A binder for this site on the copper chaperone PCu(A)C, from a Gammaproteobacteria bacterium, faced a mixed chemical problem. Flexible methionines and histidines lay across a set of strands, bordered by proline-bearing loops and charged side chains, so nonpolar surface had to be covered without stranding the polar groups around it. No experiment was performed: all structures and effects on binding were computed.

Target sequence: MNLYQRLATLIPFLLLACANLAQATEDLEIHDAWAREAPPGAAVMAGYLTLHNHSSETYTLTNLQSPQFEKVEIHRTEERDGMTQMIKVSQVILGPKDSVRFQPGGMHLMLMKPKKPLKAGAKISLTLSFSGETSMQVTLPVKKAEASIHHDMQTHMH

Starting minibinder, 64 residues: FDFKKIALKYAKEYGFSEEEFKDALENFSKFRPDDDDDDDIKELKSQFYFYEIILDNVLLNKKQ

Predicted structure:
Amino acid sequence: MNLYQRLATLIPFLLLACANLAQATEDLEIHDAWAREAPPGAAVMAGYLTLHNHSSETYTLTNLQSPQFEKVEIHRTEERDGMTQMIKVSQVILGPKDSVRFQPGGMHLMLMKPKKPLKAGAKISLTLSFSGETSMQVTLPVKKAEASIHHDMQTHMH
Amino acid sequence: FDFKKIALKYAKEYGFSEEEFKDALENFSKFRPDDDDDDDIKELKSQFYFYEIILDNVLLNKKQ
Repeated sequence: MNLYQRLATLIPFLLLACANLAQATEDLEIHDAWAREAPPGAAVMAGYLTLHNHSSETYTLTNLQSPQFEKVEIHRTEERDGMTQMIKVSQVILGPKDSVRFQPGGMHLMLMKPKKPLKAGAKISLTLSFSGETSMQVTLPVKKAEASIHHDMQTHMH
Repeated sequence: FDFKKIALKYAKEYGFSEEEFKDALENFSKFRPDDDDDDDIKELKSQFYFYEIILDNVLLNKKQ
């Protein structure tokens, strides 16, 4: 007795492991995603979004890619001694309940070398890859600078 | 890398006034390229800074 009982207990265990993997993709939320239309012939575009971690786990954003671009990087604007630099951010750590906002003048997506011109009304596909093989996909609508400035909306109330 | 050439190209495309172009050049001179970046990356960062930071500010001021 009980080779069959040992085999029967292994099957339910495997199903529980699969359920745990599916739950990880529900922990993260993206909203306010958009890209600014760039001047004709520009070799770079700016992307913005807000990323939320609703869970008690830590997620680390380690890679971004888009089929519309050769490369996507994260940069932040930094001022030092009255001069401005753009510093590459290789990882974004989202601890439990953290939110990270990408916005003009702060942290941003640098969308490099578009494969074809992207005008307002176009859509950019972005894949975000996290540690632990979790990934997310989001669409960035391309917006005109005048219509899509989020910084301006906060100061535009008057 | 030549920030003046980049600035002049975008000023012509956006129809900047003489005052707007002078302001854009002054603000663009505050951008410091990283000497460790290769020329391709320096140019991409310069284009990004000019149109995201400088041109956006010019467009914002025209709406005020």

In the starting model, the binder's third helix set Phe48 against the target's strands and Leu44 beside it, while helix 1 reached the target's Pro39. Binder Lys30 and Arg32 made backbone hydrogen bonds with target Thr84. Each mutant was built on, and compared with, the best design so far, called the reference.

The model output for p.Phe31Gln was impaired binding. In the loop after helix 2, the binder's Phe31 had rested on target Met86, whereas glutamine only grazed target Met83 and Thr84. Binder Arg32 and Tyr49 also lost packing against target Gln85 and Met86, respectively. A polar amide was probably a poor substitute for an aromatic face against methionine.

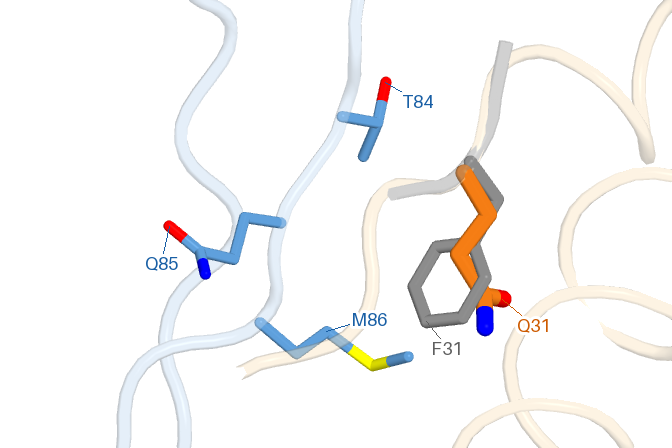
The p.Phe31Gln site with target Thr84, Gln85 and Met86, showing the old side chain in gray, the new one in orange and target residues in blue. Throughout, dashed lines are the polar contacts of just the one model drawn; the description keeps to bonds found in a majority of the models.

According to the structural model, p.Tyr14Phe + p.Phe48Trp decreased binding. Binder Phe48 had covered target Val44, Met45, Ala46, Met86, His108 and Met110; tryptophan kept all but Met45. In helix 1, Tyr14 had no stable partner and its replacement merely brushed target His150. The larger indole may have fitted less well, but the two mutations were not separated.

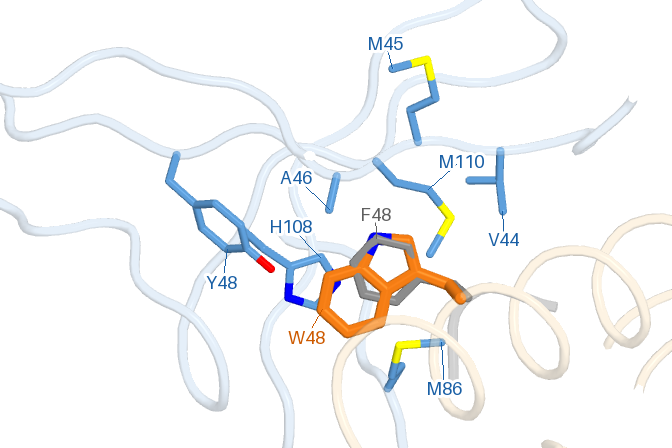
The p.Phe48Trp site with target Val44, Met45, Met86, His108 and Met110.

For this binder, p.Glu13Tyr + p.Tyr51Gln was predicted to help binding. Glutamate in helix 1 had hardly reached target Pro39 and Pro40, and tyrosine now lay against both. In helix 3, position 51 exchanged its packing on target Pro39 for light contacts along that loop and the adjoining strand. Aromatic rings stack well on proline, a plausible source of the gain, though either mutation could have contributed. This mutant became the reference.

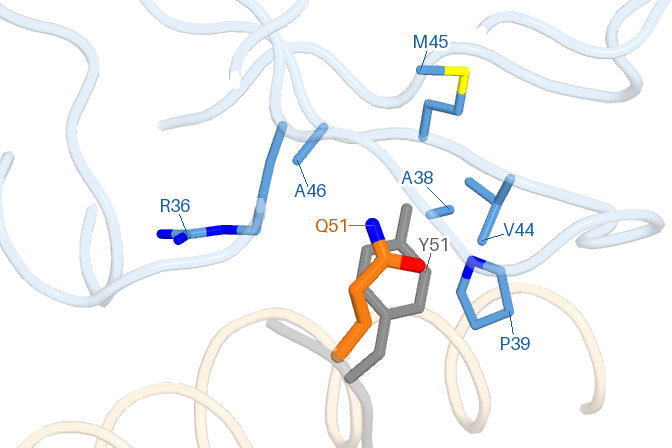
The p.Tyr51Gln site with target Arg36, Ala38, Pro39 and Val44.

Modelling p.Phe48Leu + p.Glu52Asp gave essentially unaltered binding. Leucine reached the same target residues as Phe48, suggesting that aromaticity was dispensable there. One turn along helix 3, the shorter Asp52 lost the salt bridge to target Arg36, kept a hydrogen bond to the target's Tyr48 and found the backbone of target Gly105. The reference stayed in place.

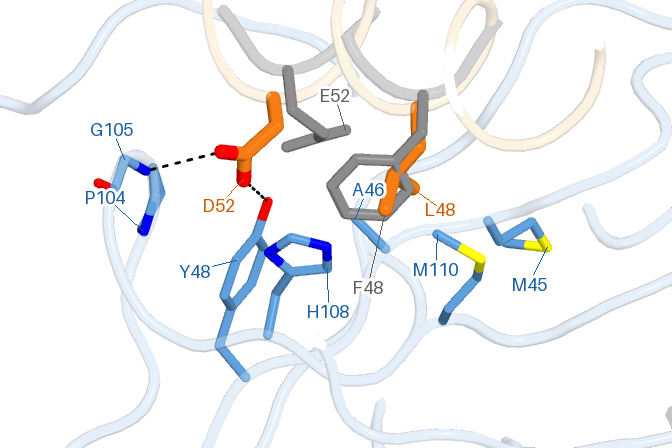
The p.Phe48Leu + p.Glu52Asp sites with target Met45, Tyr48, Gly105, His108 and Met110.

In the structural model, p.Phe48Leu + p.Leu55Gln + p.Leu59Ile left binding about the same. Leucine again preserved the contacts of binder position 48. Further along helix 3, Gln55 hydrogen-bonded to target Arg36 and packed on Ala145, which Leu55 had only skimmed, while Ile59 gave up the contact with target Glu146. Gains and losses may have cancelled, and none of the mutations was kept.

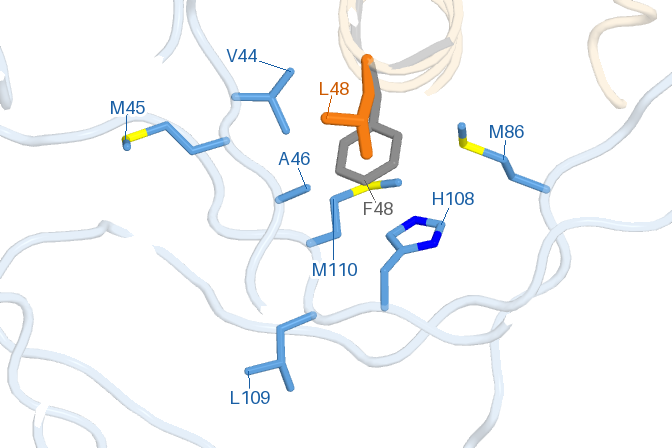
The p.Phe48Leu site with target Val44, Met45, Met86, His108 and Met110.

The pair p.Tyr14His + p.Phe48Glu was predicted to hinder binding. Glu48 hydrogen-bonded to target His75 and His108 but abandoned Val44, Met45 and Ala46. Binder Tyr14, which in this reference lay on target Pro39 and Ala145, became a histidine that scarcely met Ala145. The new hydrogen bonds probably could not repay the lost packing and the cost of putting a carboxylate among methionines.

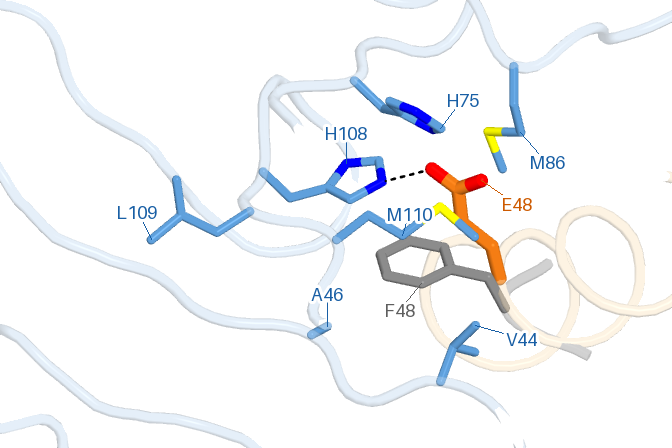
The p.Phe48Glu site with target His75, Met86, His108 and Met110.

Model output for p.Asp40Glu + p.Glu52Asp + p.Leu55Gln showed little change in binding. Both altered acids on helix 3 kept their salt bridges, Glu40 to target Lys113 and Asp52 to target Arg36, although Asp52 shed its other contacts. Gln55 packed on target Arg36 and Ala145. These charge pairs seemed tolerant of side-chain length, and the reference was retained.

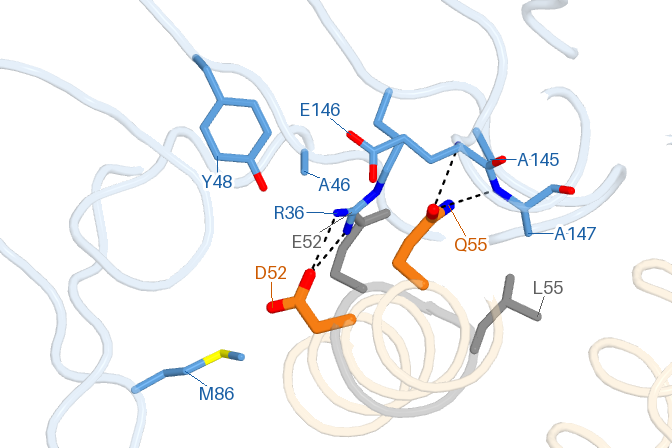
The p.Glu52Asp + p.Leu55Gln sites with target Arg36, Tyr48 and Ala145.

According to the model, p.Phe48His decreased binding. The imidazole hydrogen-bonded to target His108 and kept most of phenylalanine's neighbours, but lost target Met45. Since leucine had been tolerated, this single mutation suggested that nonpolar coverage mattered more here than a ring or an added hydrogen bond.

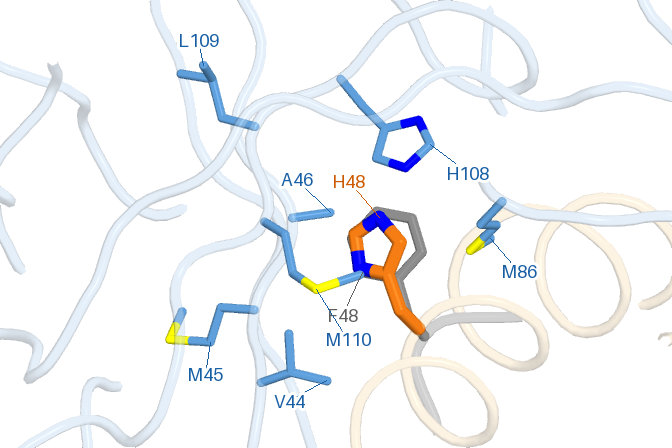
The p.Phe48His site with target Val44, Met45, Met86, His108 and Met110.

For this binder, p.Ile6Phe helped predicted binding. Neither side chain at this helix 1 position made a lasting contact with the target, so the interface did not explain the gain. Better packing within the binder was one untested possibility. The mutation was carried into the reference.

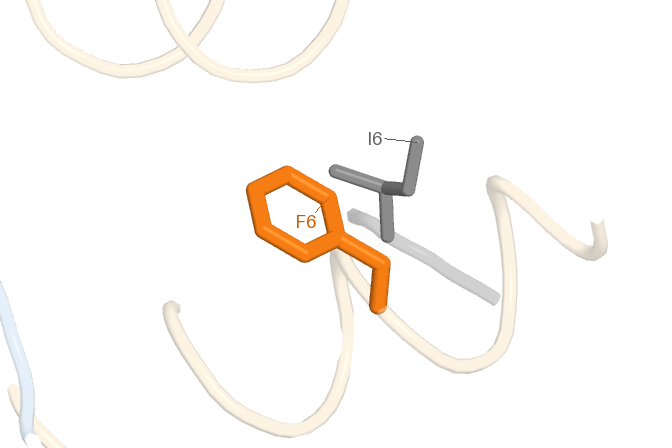
The p.Ile6Phe site, with no target residue close enough to be drawn.

The model output for p.Phe31Lys + p.Arg32Glu + p.Phe48His was severely impaired binding. No reliable complex emerged, so new contacts could not be read. The mutant had replaced both phenylalanines that met target Met86 and reversed the charge of the binder residue lying on target Met83 and Gln85. His48 had been unfavourable alone, and the loop mutations probably compounded it.

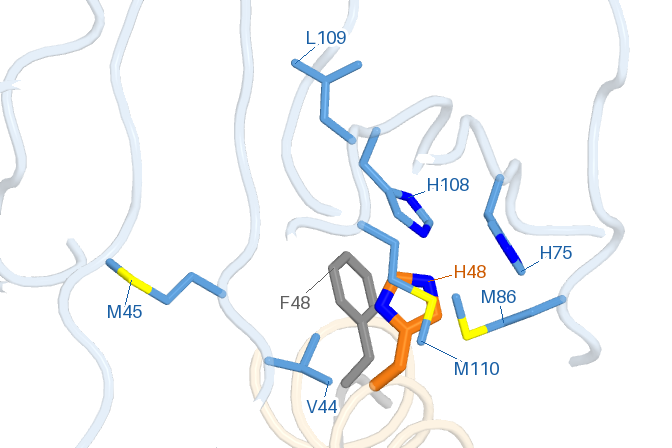
The p.Phe48His site with target Val44, Met45, Met86, His108 and Met110.

According to the structural model, p.Lys63Leu weakened binding. This position, near the binder's C terminus, had no persistent target partner before or after. Binder Tyr14 lost its packing on target Ala145, but the contacts offered no clear reason for that distant effect.

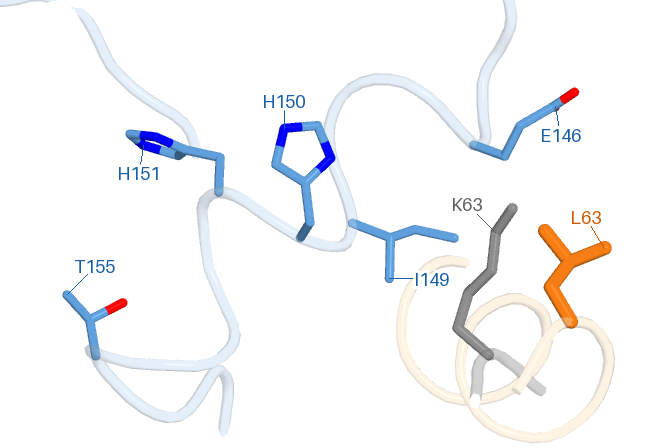
The p.Lys63Leu site with target Glu146, Ile149, His150 and His151.

The combination p.Tyr14Trp + p.Phe31Ala + p.Asp56Asn was predicted to hinder binding greatly. Trp14 left target Pro39 for Arg36 while staying on Ala145, and Ala31 no longer reached target Met86. In helix 3, neutral Asn56 forfeited the salt bridge to target Arg36. Any of these losses could have mattered, and their shares were unresolved.

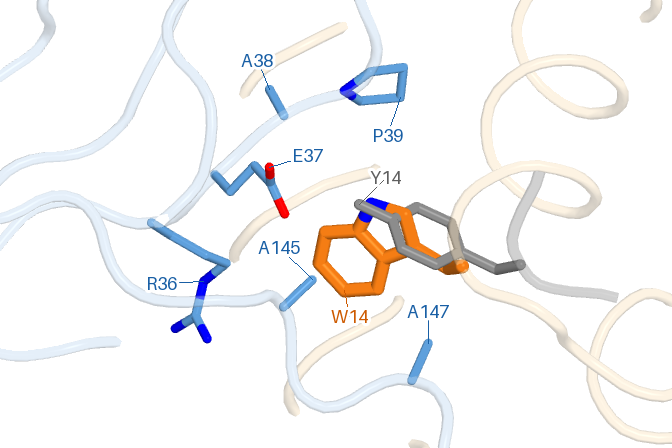
The p.Tyr14Trp site with target Arg36, Pro39 and Ala145.

Modelling p.Tyr10Trp + p.Tyr49Lys + p.Leu59Lys gave improved binding. In helix 1, Trp10 kept tyrosine's contact with target Pro39, added Ala42 and hydrogen-bonded to the backbone of Pro40. Lys49 largely withdrew from target Thr84 and Met86, while Lys59 lost target Ala145 but stayed against Glu146, a compatible charge although no salt bridge was seen. Nearby, binder Tyr13 lost target Pro39 and binder Gln51 gained Ala38. The indole's broader fit was an attractive explanation, but it was never isolated. All three mutations entered the reference.

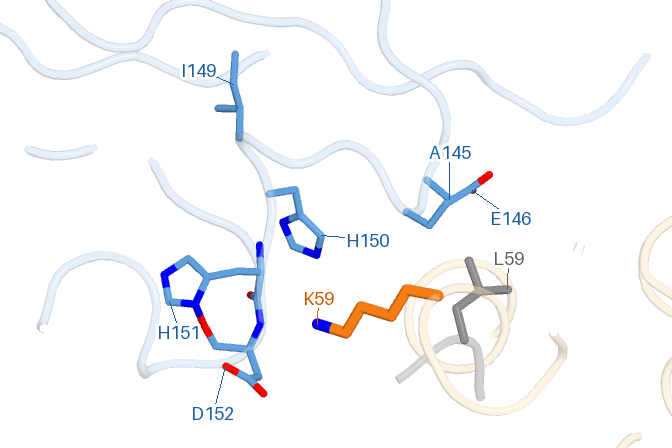
The p.Leu59Lys site with target Ala145, Glu146 and His150.

In the structural model, p.Tyr14His on its own decreased binding. Binder Tyr14 had packed on target Pro39, which the smaller, more polar histidine barely reached. The proline apparently needed fuller cover, and this mutation may also have contributed to the earlier decline alongside Glu48.

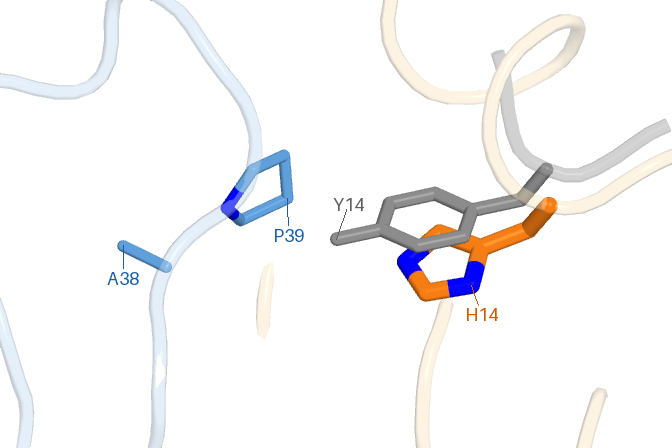
The p.Tyr14His site with target Ala38 and Pro39.

For this binder, p.Tyr13Phe + p.Phe31Tyr + p.Lys59Glu was predicted to hinder binding sharply. The binder shifted on the target: Tyr31 moved from target Gln85 and Met86 to Pro40, and Phe13 and Glu59 lost their respective partners, target Pro40 and Glu146. The salt bridge to target Lys113 and the hydrogen bond to the Met86 backbone also disappeared. An ill-fitting hydroxyl at position 31 or repulsion at position 59 might have been responsible, but the shift obscured individual effects.

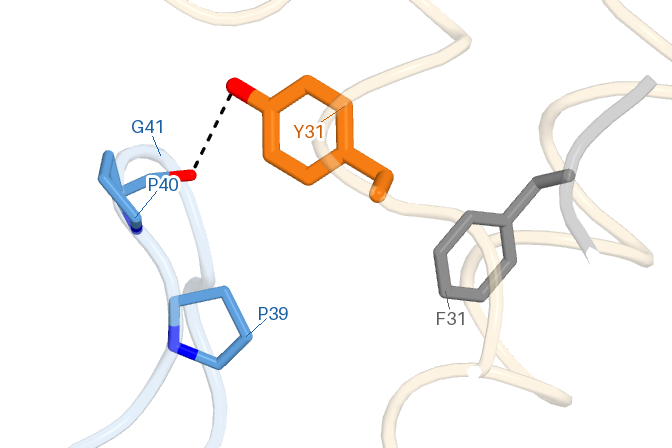
The p.Phe31Tyr site with target Pro39, Pro40 and Gly41, the old binder laid onto the new pose.

Model output for p.Leu44Ile + p.Glu52Asp + p.Leu55Gln indicated greatly impaired binding, with no dependable placement of the binder. In the reference, Leu44 had packed on target Ala43 and Met112, Glu52 had bonded to the target's Gly105 backbone, and Leu55 had met target Arg36 and Ala145. Asp52 and Gln55 had been tolerated together in an earlier design, which cast suspicion on Ile44.

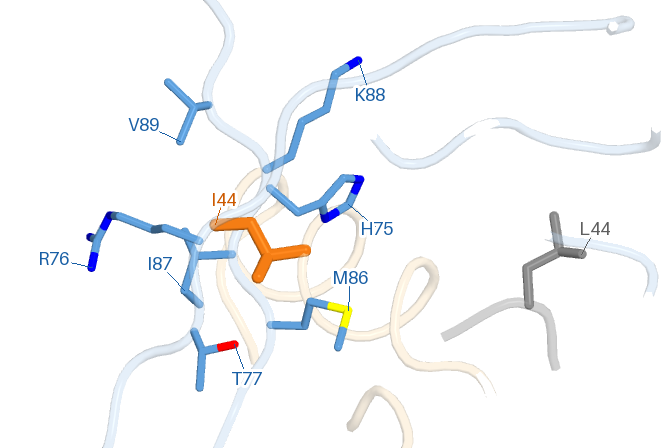
The p.Leu44Ile site with target His75, Thr77 and Met86, the mutant laid onto the earlier design's pose.

According to the structural model, p.Leu44Ile alone greatly decreased binding. Again no credible complex formed, so this mutation was sufficient to account for the preceding result. Isoleucine is as hydrophobic as leucine but branches next to the backbone, which may have disturbed helix 3 or spoiled its fit against target Ala43 and Met112.

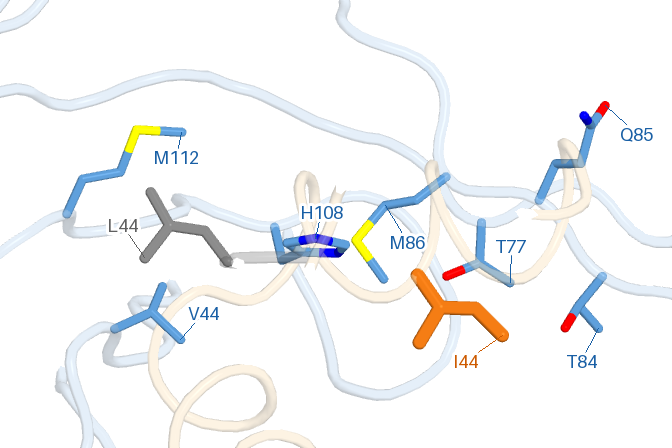
The p.Leu44Ile site with target Val44, Met86 and Met112, the mutant laid onto the earlier design's pose.

The best design overall carried p.Ile6Phe + p.Tyr10Trp + p.Glu13Tyr + p.Tyr49Lys + p.Tyr51Gln + p.Leu59Lys. It was predicted to bind far better than the starting design, through a confidently modelled interface.

Final sequence: FDFKKFALKWAKYYGFSEEEFKDALENFSKFRPDDDDDDDIKELKSQFKFQEIILDNVKLNKKQ

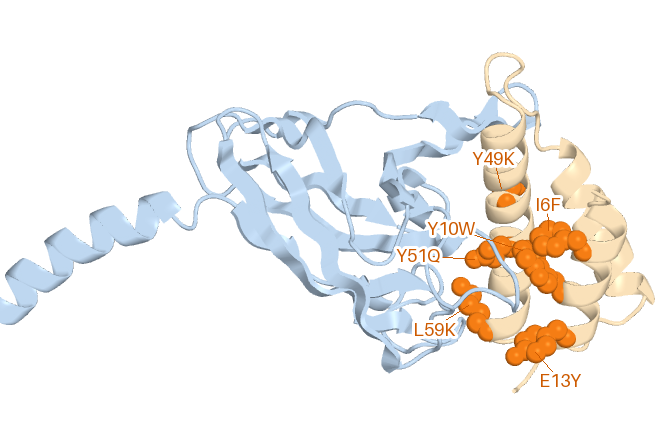
The whole final complex, with the target in pale blue, the binder in pale orange and side chains that differ from the start as orange spheres.

The predictions favoured a nonpolar centre on the binder: phenylalanine or leucine at 48 over the target's Val44, Met45, Met86 and Met110, phenylalanine at 31 on target Met86, and specifically leucine at 44 against target Ala43 and Met112. Over the target's Pro39 and Pro40, they favoured large aromatics, namely Trp10, Tyr13 and Tyr14, although the first two arrived with other mutations. Binder Phe6 helped for reasons the contacts did not reveal.

Around that centre, the favoured design held backbone hydrogen bonds to target Thr84, bonds from binder Lys45, Gln47 and Gln51 to the target's main chain, and acids at 40 and 56 facing target Lys113 and Arg36. Binder positions 52 and 55 appeared more forgiving. The predictions argued against polar side chains at 31 or 48, even those gaining hydrogen bonds at 48, against histidine at 14, and against isoleucine at 44.